A protein surface that mixes exposed hydrophobic side chains with carboxylates poses a double problem: a binder has to cover the oily patches without stranding the neighboring charges away from water. The ribosomal silencing factor RsfS, from a Gammaproteobacteria bacterium, presented such a surface to a minibinder of 93 residues. All structures and binding outcomes described here were predicted by computation, and none was measured.

Target sequence: MKTRDLLELSLSALNEVKGKDISCLEVSELTDLTDFMVIVTGNTIRQVRALADNLIVSAKRNDVKIIGVEGYSEGDWTLVDLGDLVVHIMLPEARKFYDLEKLWAIHLRADTDQDF

Starting binder sequence: RPLRFKLEAVYRAPFALEVDEDDNLQPVGEGDYYLFRLRDENGDVWVVQFDEDGNEEAFVVTDGKARPVPISDVSIILPLLRFLYRKLRALAQ

In the starting model, the binder's helix lay against target strand residues including Glu70, Trp77, Leu79 and Asp81, and reached the loop at Leu33. The binder's first strand ran past target Phe97 and Tyr98 toward the C-terminal tail. This design served as the initial running best.

The first trial changed binder Val10 to Ile and was computed to be neutral. Valine, in the first strand, had touched target Leu108. The longer isoleucine also reached Ile106 and formed a backbone hydrogen bond with Arg109, but these additions brought no net advantage, and the mutation was not kept.

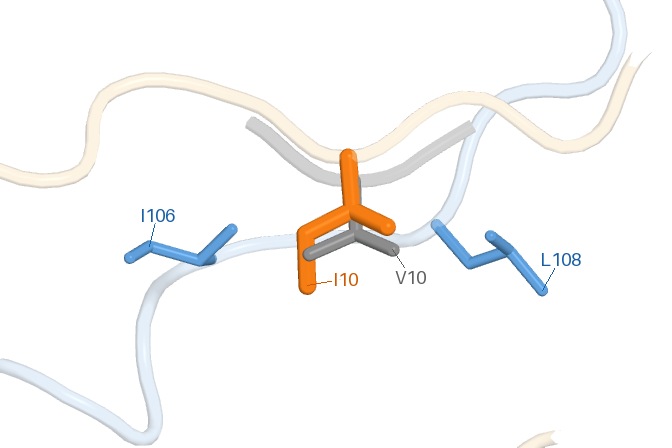
Val10 to Ile beside target Ile106 and Leu108, with the old side chain in gray, the new one in orange and target residues in blue. In every panel, a dashed line is a polar contact in that particular model; the text goes by what most predictions agree on, which may be fewer bonds.

Phe83 to Val, in the binder's helix, was computed to be unfavorable in trial 2. The ring had rested on target Leu79, Asp81 and Val86, whereas the variant could not be placed reliably on the target. In this background, the design may have depended on the surface that the ring covered.

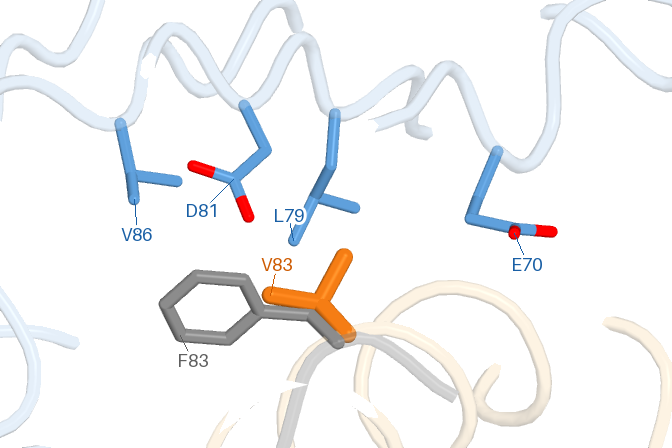
Phe83 to Val with target Glu70, Leu79, Asp81 and Val86.

Trial 3 paired Arg82 to Lys with Arg86 to Val, and the computed result was essentially unchanged. Lysine kept the helix's contact with target Glu70, while valine gave up salt bridges to Glu70 and Asp81. Elsewhere, binder Phe15 gained contact with target Phe116. Exposed ion pairs often contribute little because water competes for both partners, which might explain the tolerance. Neither mutation was retained.

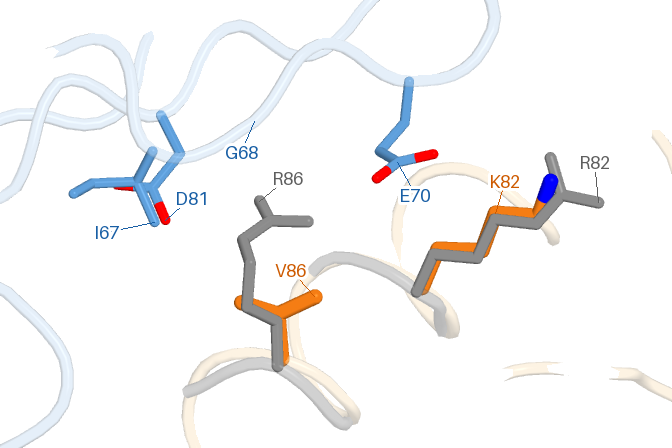
Arg82 to Lys and Arg86 to Val near target Glu70 and Asp81.

Together, Arg82 to Ala and Leu91 to Ile were computed to be unfavorable in trial 4. Alanine still touched target Glu70, but isoleucine, which branches closer to the backbone than leucine, kept Asp32 and lost Leu33. Binder Lys6 also let go of target Phe97, and binder Lys87 lost its hydrogen bond to the target's Gly83 backbone. The cost could not be assigned to either mutation alone.

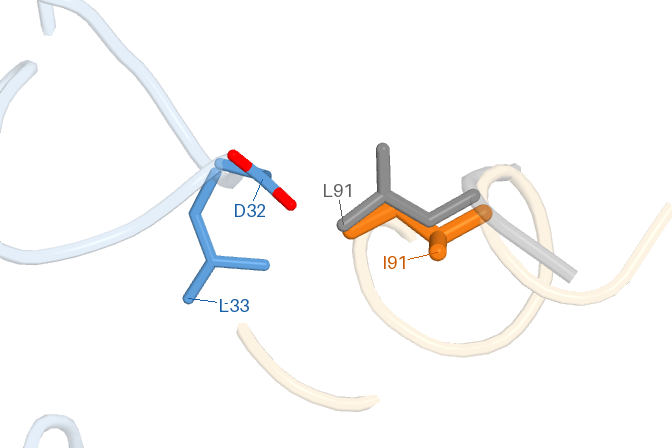
Leu91 to Ile beside target Asp32 and Leu33.

In trial 5, Ile76 to Lys was computed to be unfavorable. This helix position exchanged hydrophobic packing on target Tyr98 for a salt bridge with target Asp76, and binder Lys6 lost its hydrogen bond to the Phe97 backbone. The new ion pair apparently did not repay what was lost.

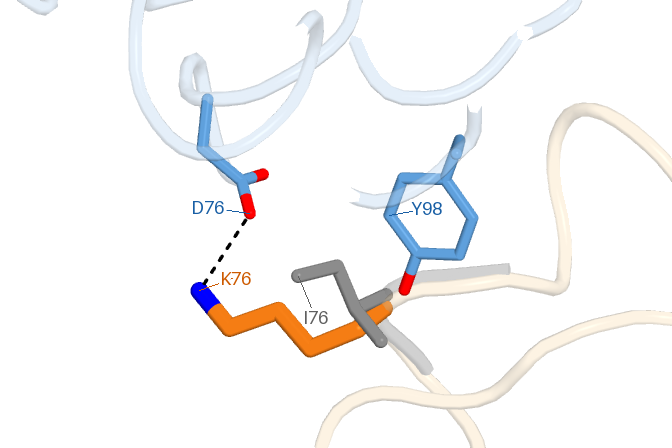
Ile76 to Lys with target Asp76 and Tyr98.

Trial 6 replaced Phe5 with His, a mutation computed to be strongly favorable. Both residues, in the binder's first strand, made the same hydrogen bond to target Tyr98 through the backbone, so the contacts did not explain the gain. The smaller, more polar ring may have suited the local fold or its exposure to water. This variant became the running best.

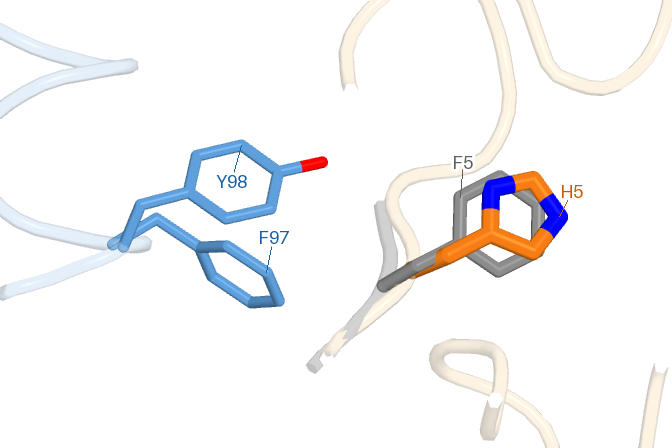
Phe5 to His near target Phe97 and Tyr98.

Arg86 to His followed in trial 7 and was computed to be unfavorable. The shorter, largely uncharged histidine only grazed target Glu70, where arginine had paired with both Glu70 and Asp81. Binder Lys87 gained a hydrogen bond to the target's Leu33 backbone. Lost charge was probably not the whole explanation, since valine at position 86 had been tolerated alongside Lys82.

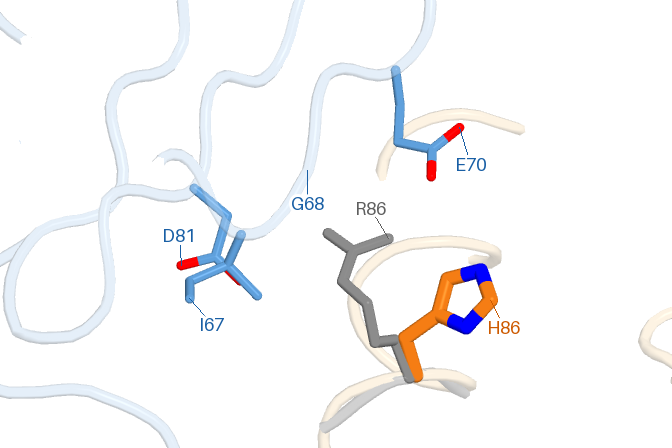
Arg86 to His near target Glu70 and Asp81.

Trial 8 combined Arg4 to Leu with Leu84 to Tyr and was computed to make no appreciable difference. In the binder's N-terminal loop, leucine lay on target Phe97 as arginine had. In the helix, tyrosine made fuller contact with target Leu33, but binder Leu88 lost that same partner and binder Leu80 lost target Leu103. Packing seemed to have been redistributed, and the pair was set aside.

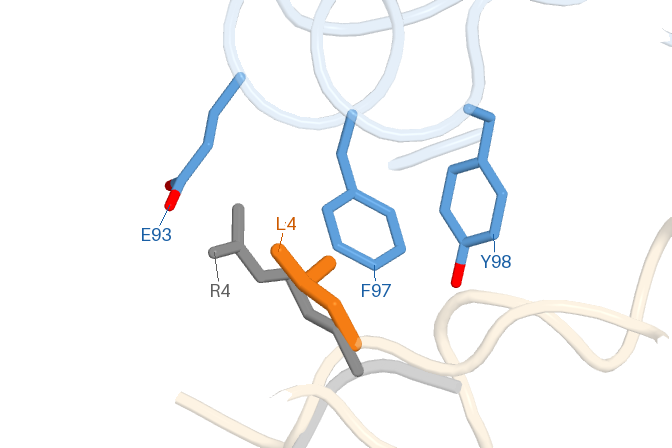
Arg4 to Leu with target Glu93, Phe97 and Tyr98.

Val10 to Ile, now joined by Pro27 to Lys, was computed to be favorable in trial 9. Isoleucine again extended the hydrophobic contact from target Leu108 to Ile106, and the backbone hydrogen bond with Arg109 was present before and after. In the third strand, proline had made no lasting contact, whereas lysine formed a salt bridge with Asp113 in the target's acidic tail. The earlier neutral result for Ile10 pointed toward the lysine, but the background had since changed, leaving the credit uncertain. Both mutations entered the running best.

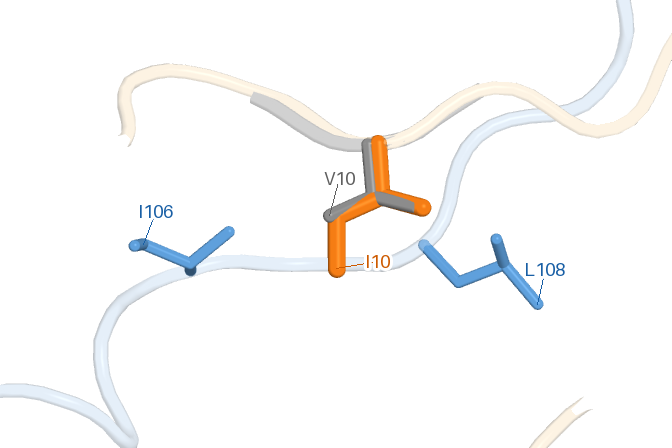
Val10 to Ile against target Ile106 and Leu108.

Trial 10 brought together Arg4 to Leu and Phe83 to Val, and the combination was computed to be favorable. Leucine maintained the contact with target Phe97, a natural partner for a nonpolar side chain. Valine kept target Leu79, gave up Asp81 and Val86, and touched Glu70. Meanwhile, binder Arg1 formed a salt bridge with target Glu93, and binder Lys6 settled against Tyr98 as binder Ile76 left it. Both mutations were carried forward. The contrast with trial 2 suggested that the effect of Val83 depended on the surrounding sequence.

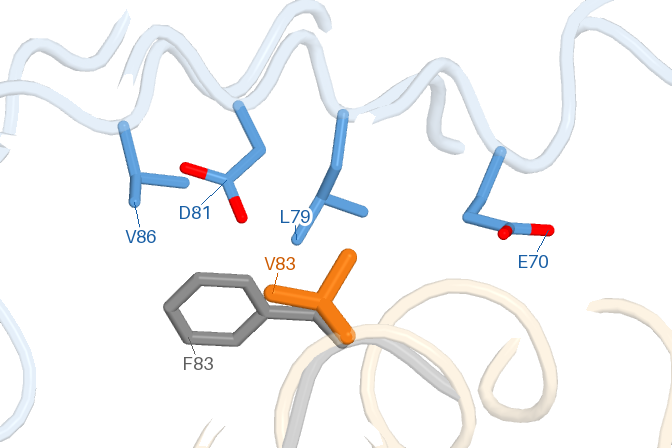
Phe83 to Val among target Glu70, Leu79, Asp81 and Val86.

Glu8 to Pro, in trial 11, was computed to be strongly unfavorable. Glutamate had only brushed target Ile106, yet the variant had no dependable bound arrangement. Proline lacks an amide hydrogen and restricts backbone rotation, so it plausibly distorted the first strand, which carried several interface residues.

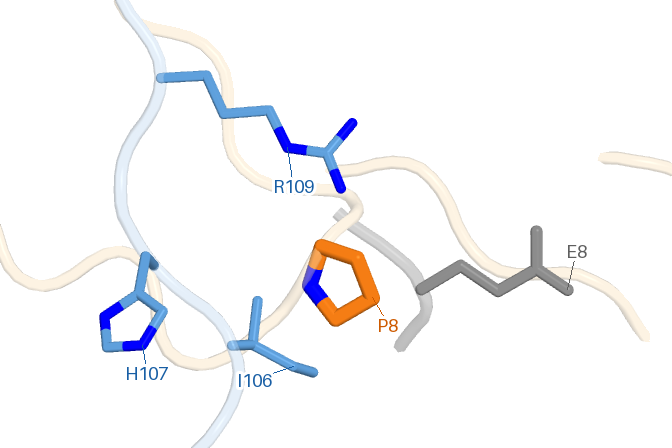
Glu8 to Pro, overlaid on the earlier design's pose, near target Ile106, His107 and Arg109.

In trial 12, Tyr11 to Thr with Val47 to Glu was computed to be highly unfavorable. Tyrosine had hydrogen bonded to target Arg109 and lain against Arg109, Asp111 and Thr112, while valine, in the fifth strand, had touched Phe116. The variant's placement was too uncertain to assign new contacts. Either removing the broad ring or putting a charge beside a phenylalanine could have been responsible.

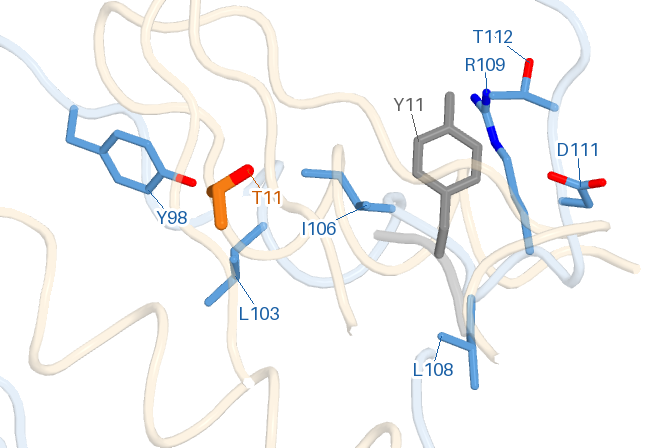
Tyr11 to Thr, overlaid on the earlier design's pose, with target residues including Arg109, Asp111 and Thr112.

Trial 13 introduced Ala13 to Val and Thr62 to Val, with little computed effect. Neither strand position had held steady contact with the target, and afterward only Val13 skimmed target Thr112. Binder Leu25 lost target Phe116, and binder Lys27 lost a hydrogen bond to the Thr112 backbone. The added hydrophobic surface found little to cover, and the running best stood.

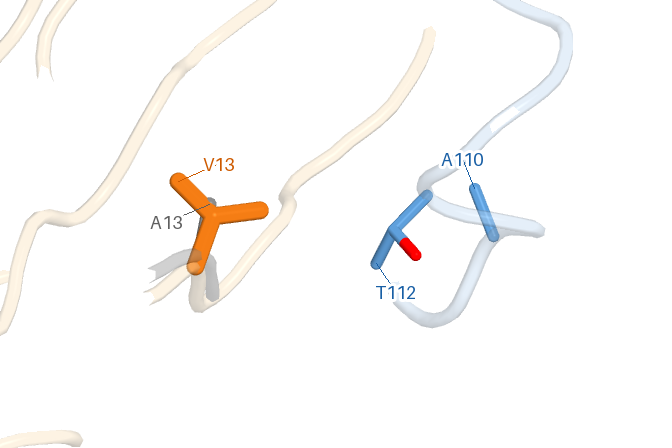
Ala13 to Val near target Ala110 and Thr112.

The mutation in trial 14, Ile77 to Met, was computed to be unfavorable. Isoleucine had made only a glancing contact with target Trp77, and the longer methionine reached from the helix to Tyr98. However, binder Lys6 lost Tyr98, and binder Arg1 lost its salt bridge with Glu93. Methionine may have displaced the binder's N-terminal segment, offsetting small packing gains elsewhere.

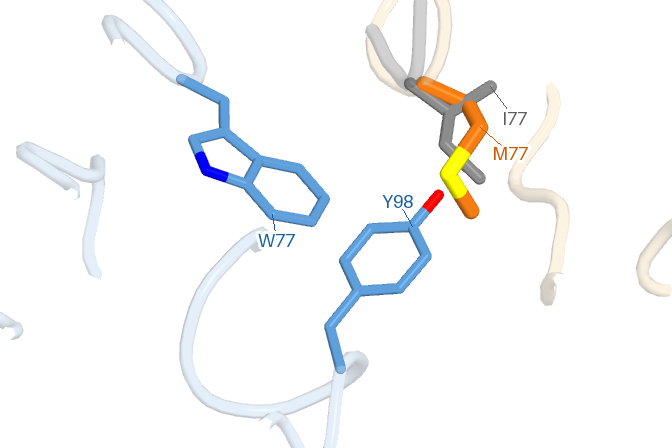
Ile77 to Met with target Trp77 and Tyr98.

Leu88 to Met was computed to be neutral in trial 15 and was not adopted. Both side chains reached from the helix to target Leu33 and Leu108, consistent with a site that accepts nonpolar residues of similar size. A few other contacts lapsed, including that of binder Tyr34 with Leu108, without evident cost.

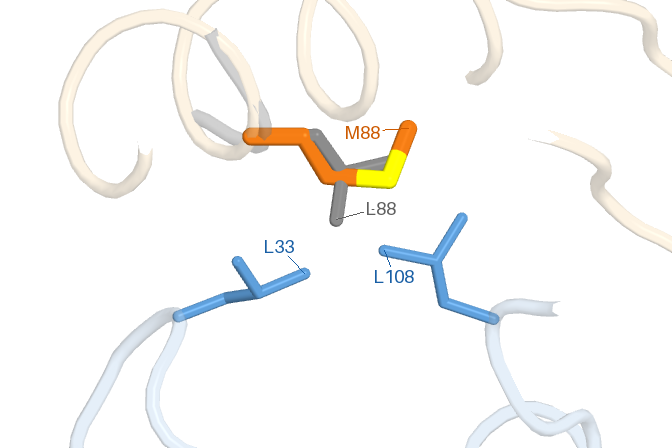
Leu88 to Met with target Leu33 and Leu108.

For trial 16, Val61 to Ile and Lys87 to Arg were made together and computed to be unfavorable. Position 61, in the sixth strand, stayed at the fringe of target Phe116. Arginine preserved lysine's salt bridge to target Asp81 and its hydrogen bonds to the Leu33 and Gly83 backbones, and added packing on Gly83. Binder Arg1 lost packing on Glu93, but the contacts offered no clear cause, and neither mutation was tested alone.

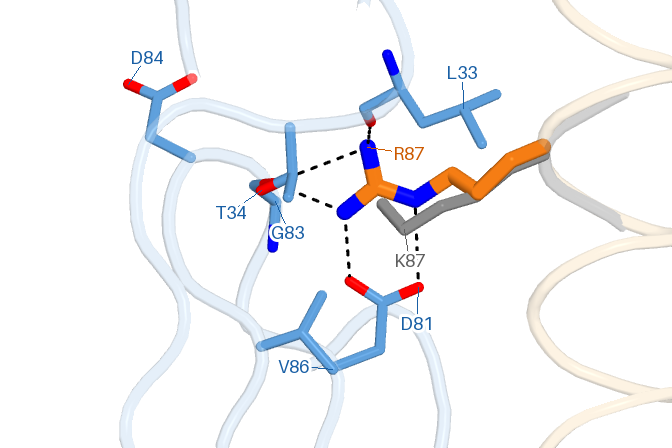
Lys87 to Arg with target residues including Leu33, Asp81 and Gly83.

Trial 17 changed Pro79 to Phe, which was computed to be unfavorable. The ring kept proline's contacts with target Glu70 and Gly71 and extended to Glu74, while binder Ile76 and Ile77 gained packing on target Trp77. As in trial 14, binder Arg1 lost Glu93 and binder Lys6 lost Tyr98. Added bulk in this part of the helix may have shifted the binder at the expense of its N-terminal contacts.

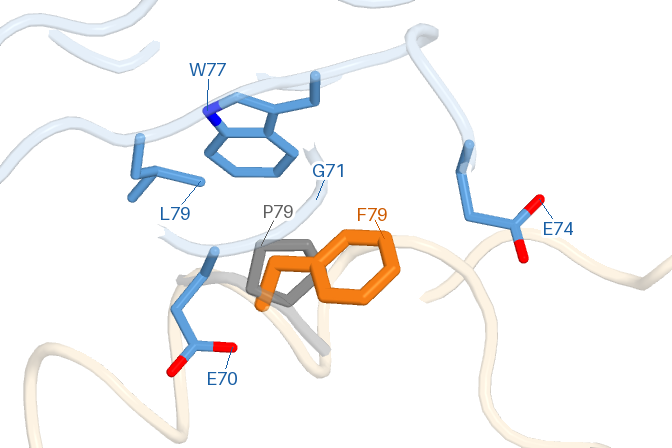
Pro79 to Phe with target residues including Glu70, Gly71 and Glu74.

Ala13 to Tyr left the computed outcome about the same in trial 18 and was not kept. Tyrosine reached target Asp111, where alanine had had no stable partner, and binder Arg1 lost packing on Glu93. As with valine, a larger residue here seemed to add little.

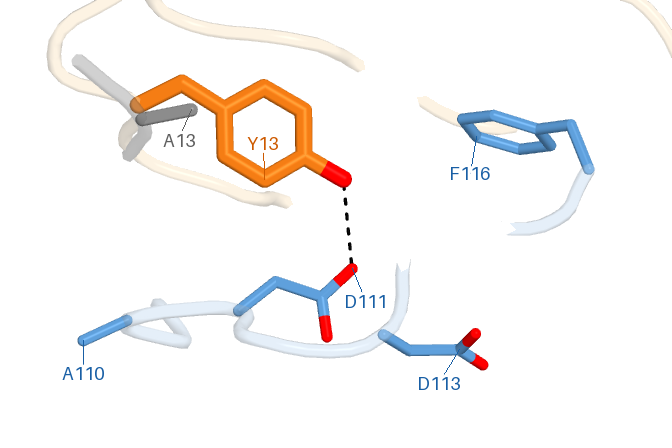
Ala13 to Tyr near target Ala110, Asp111, Asp113 and Phe116.

The best design overall was the one from trial 10, carrying Arg4 to Leu, Phe5 to His, Val10 to Ile, Pro27 to Lys and Phe83 to Val. It was computed to be far more favorable than the start, with a confidently predicted interface.

Final binder sequence: RPLLHKLEAIYRAPFALEVDEDDNLQKVGEGDYYLFRLRDENGDVWVVQFDEDGNEEAFVVTDGKARPVPISDVSIILPLLRVLYRKLRALAQ

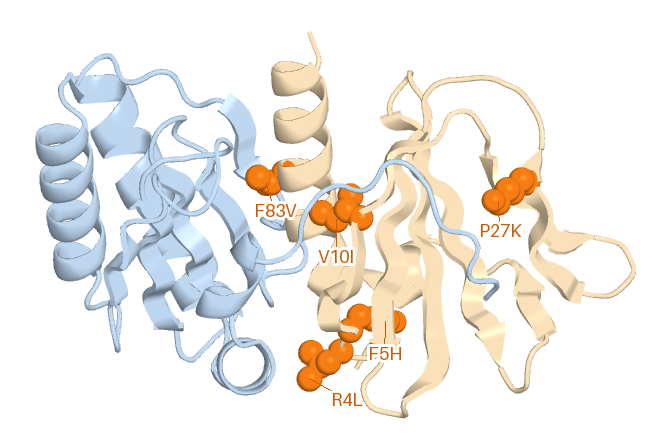
The final complex, with the target in pale blue, the binder in pale orange and the side chains that differ from the start as orange spheres.

Against this target, the predictions favored a binder whose first strand followed the target's tail, with Ile10 on Ile106 and Leu108, backbone hydrogen bonds from positions 10 and 12 to Arg109, and the broad ring of Tyr11 alongside. Nonpolar binder residues 17, 25 and 47 covered target Phe116, and Leu4 and Lys6 met target Phe97. His5 gave a large predicted gain, although its cause remained unclear. Lys27 accompanied a further gain, and in the final model it hydrogen bonded to the target's Thr112 backbone.

Along the helix, the predictions favored nonpolar side chains at positions 80, 83, 84, 88 and 91, covering target Trp77, Leu79, Leu103, Trp104 and Leu33, with the best size at position 83 depending on context. Basic residues complemented the nearby acids: binder Arg82 and Arg86 paired with target Glu70, and Lys87 with Asp81. The predictions argued against proline at position 8, lysine at 76, methionine at 77, phenylalanine at 79 and histidine at 86, and against the paired mutations at 11 and 47, 82 and 91, and 61 and 87. A new contact was often of no predicted benefit when existing ones were lost in making it.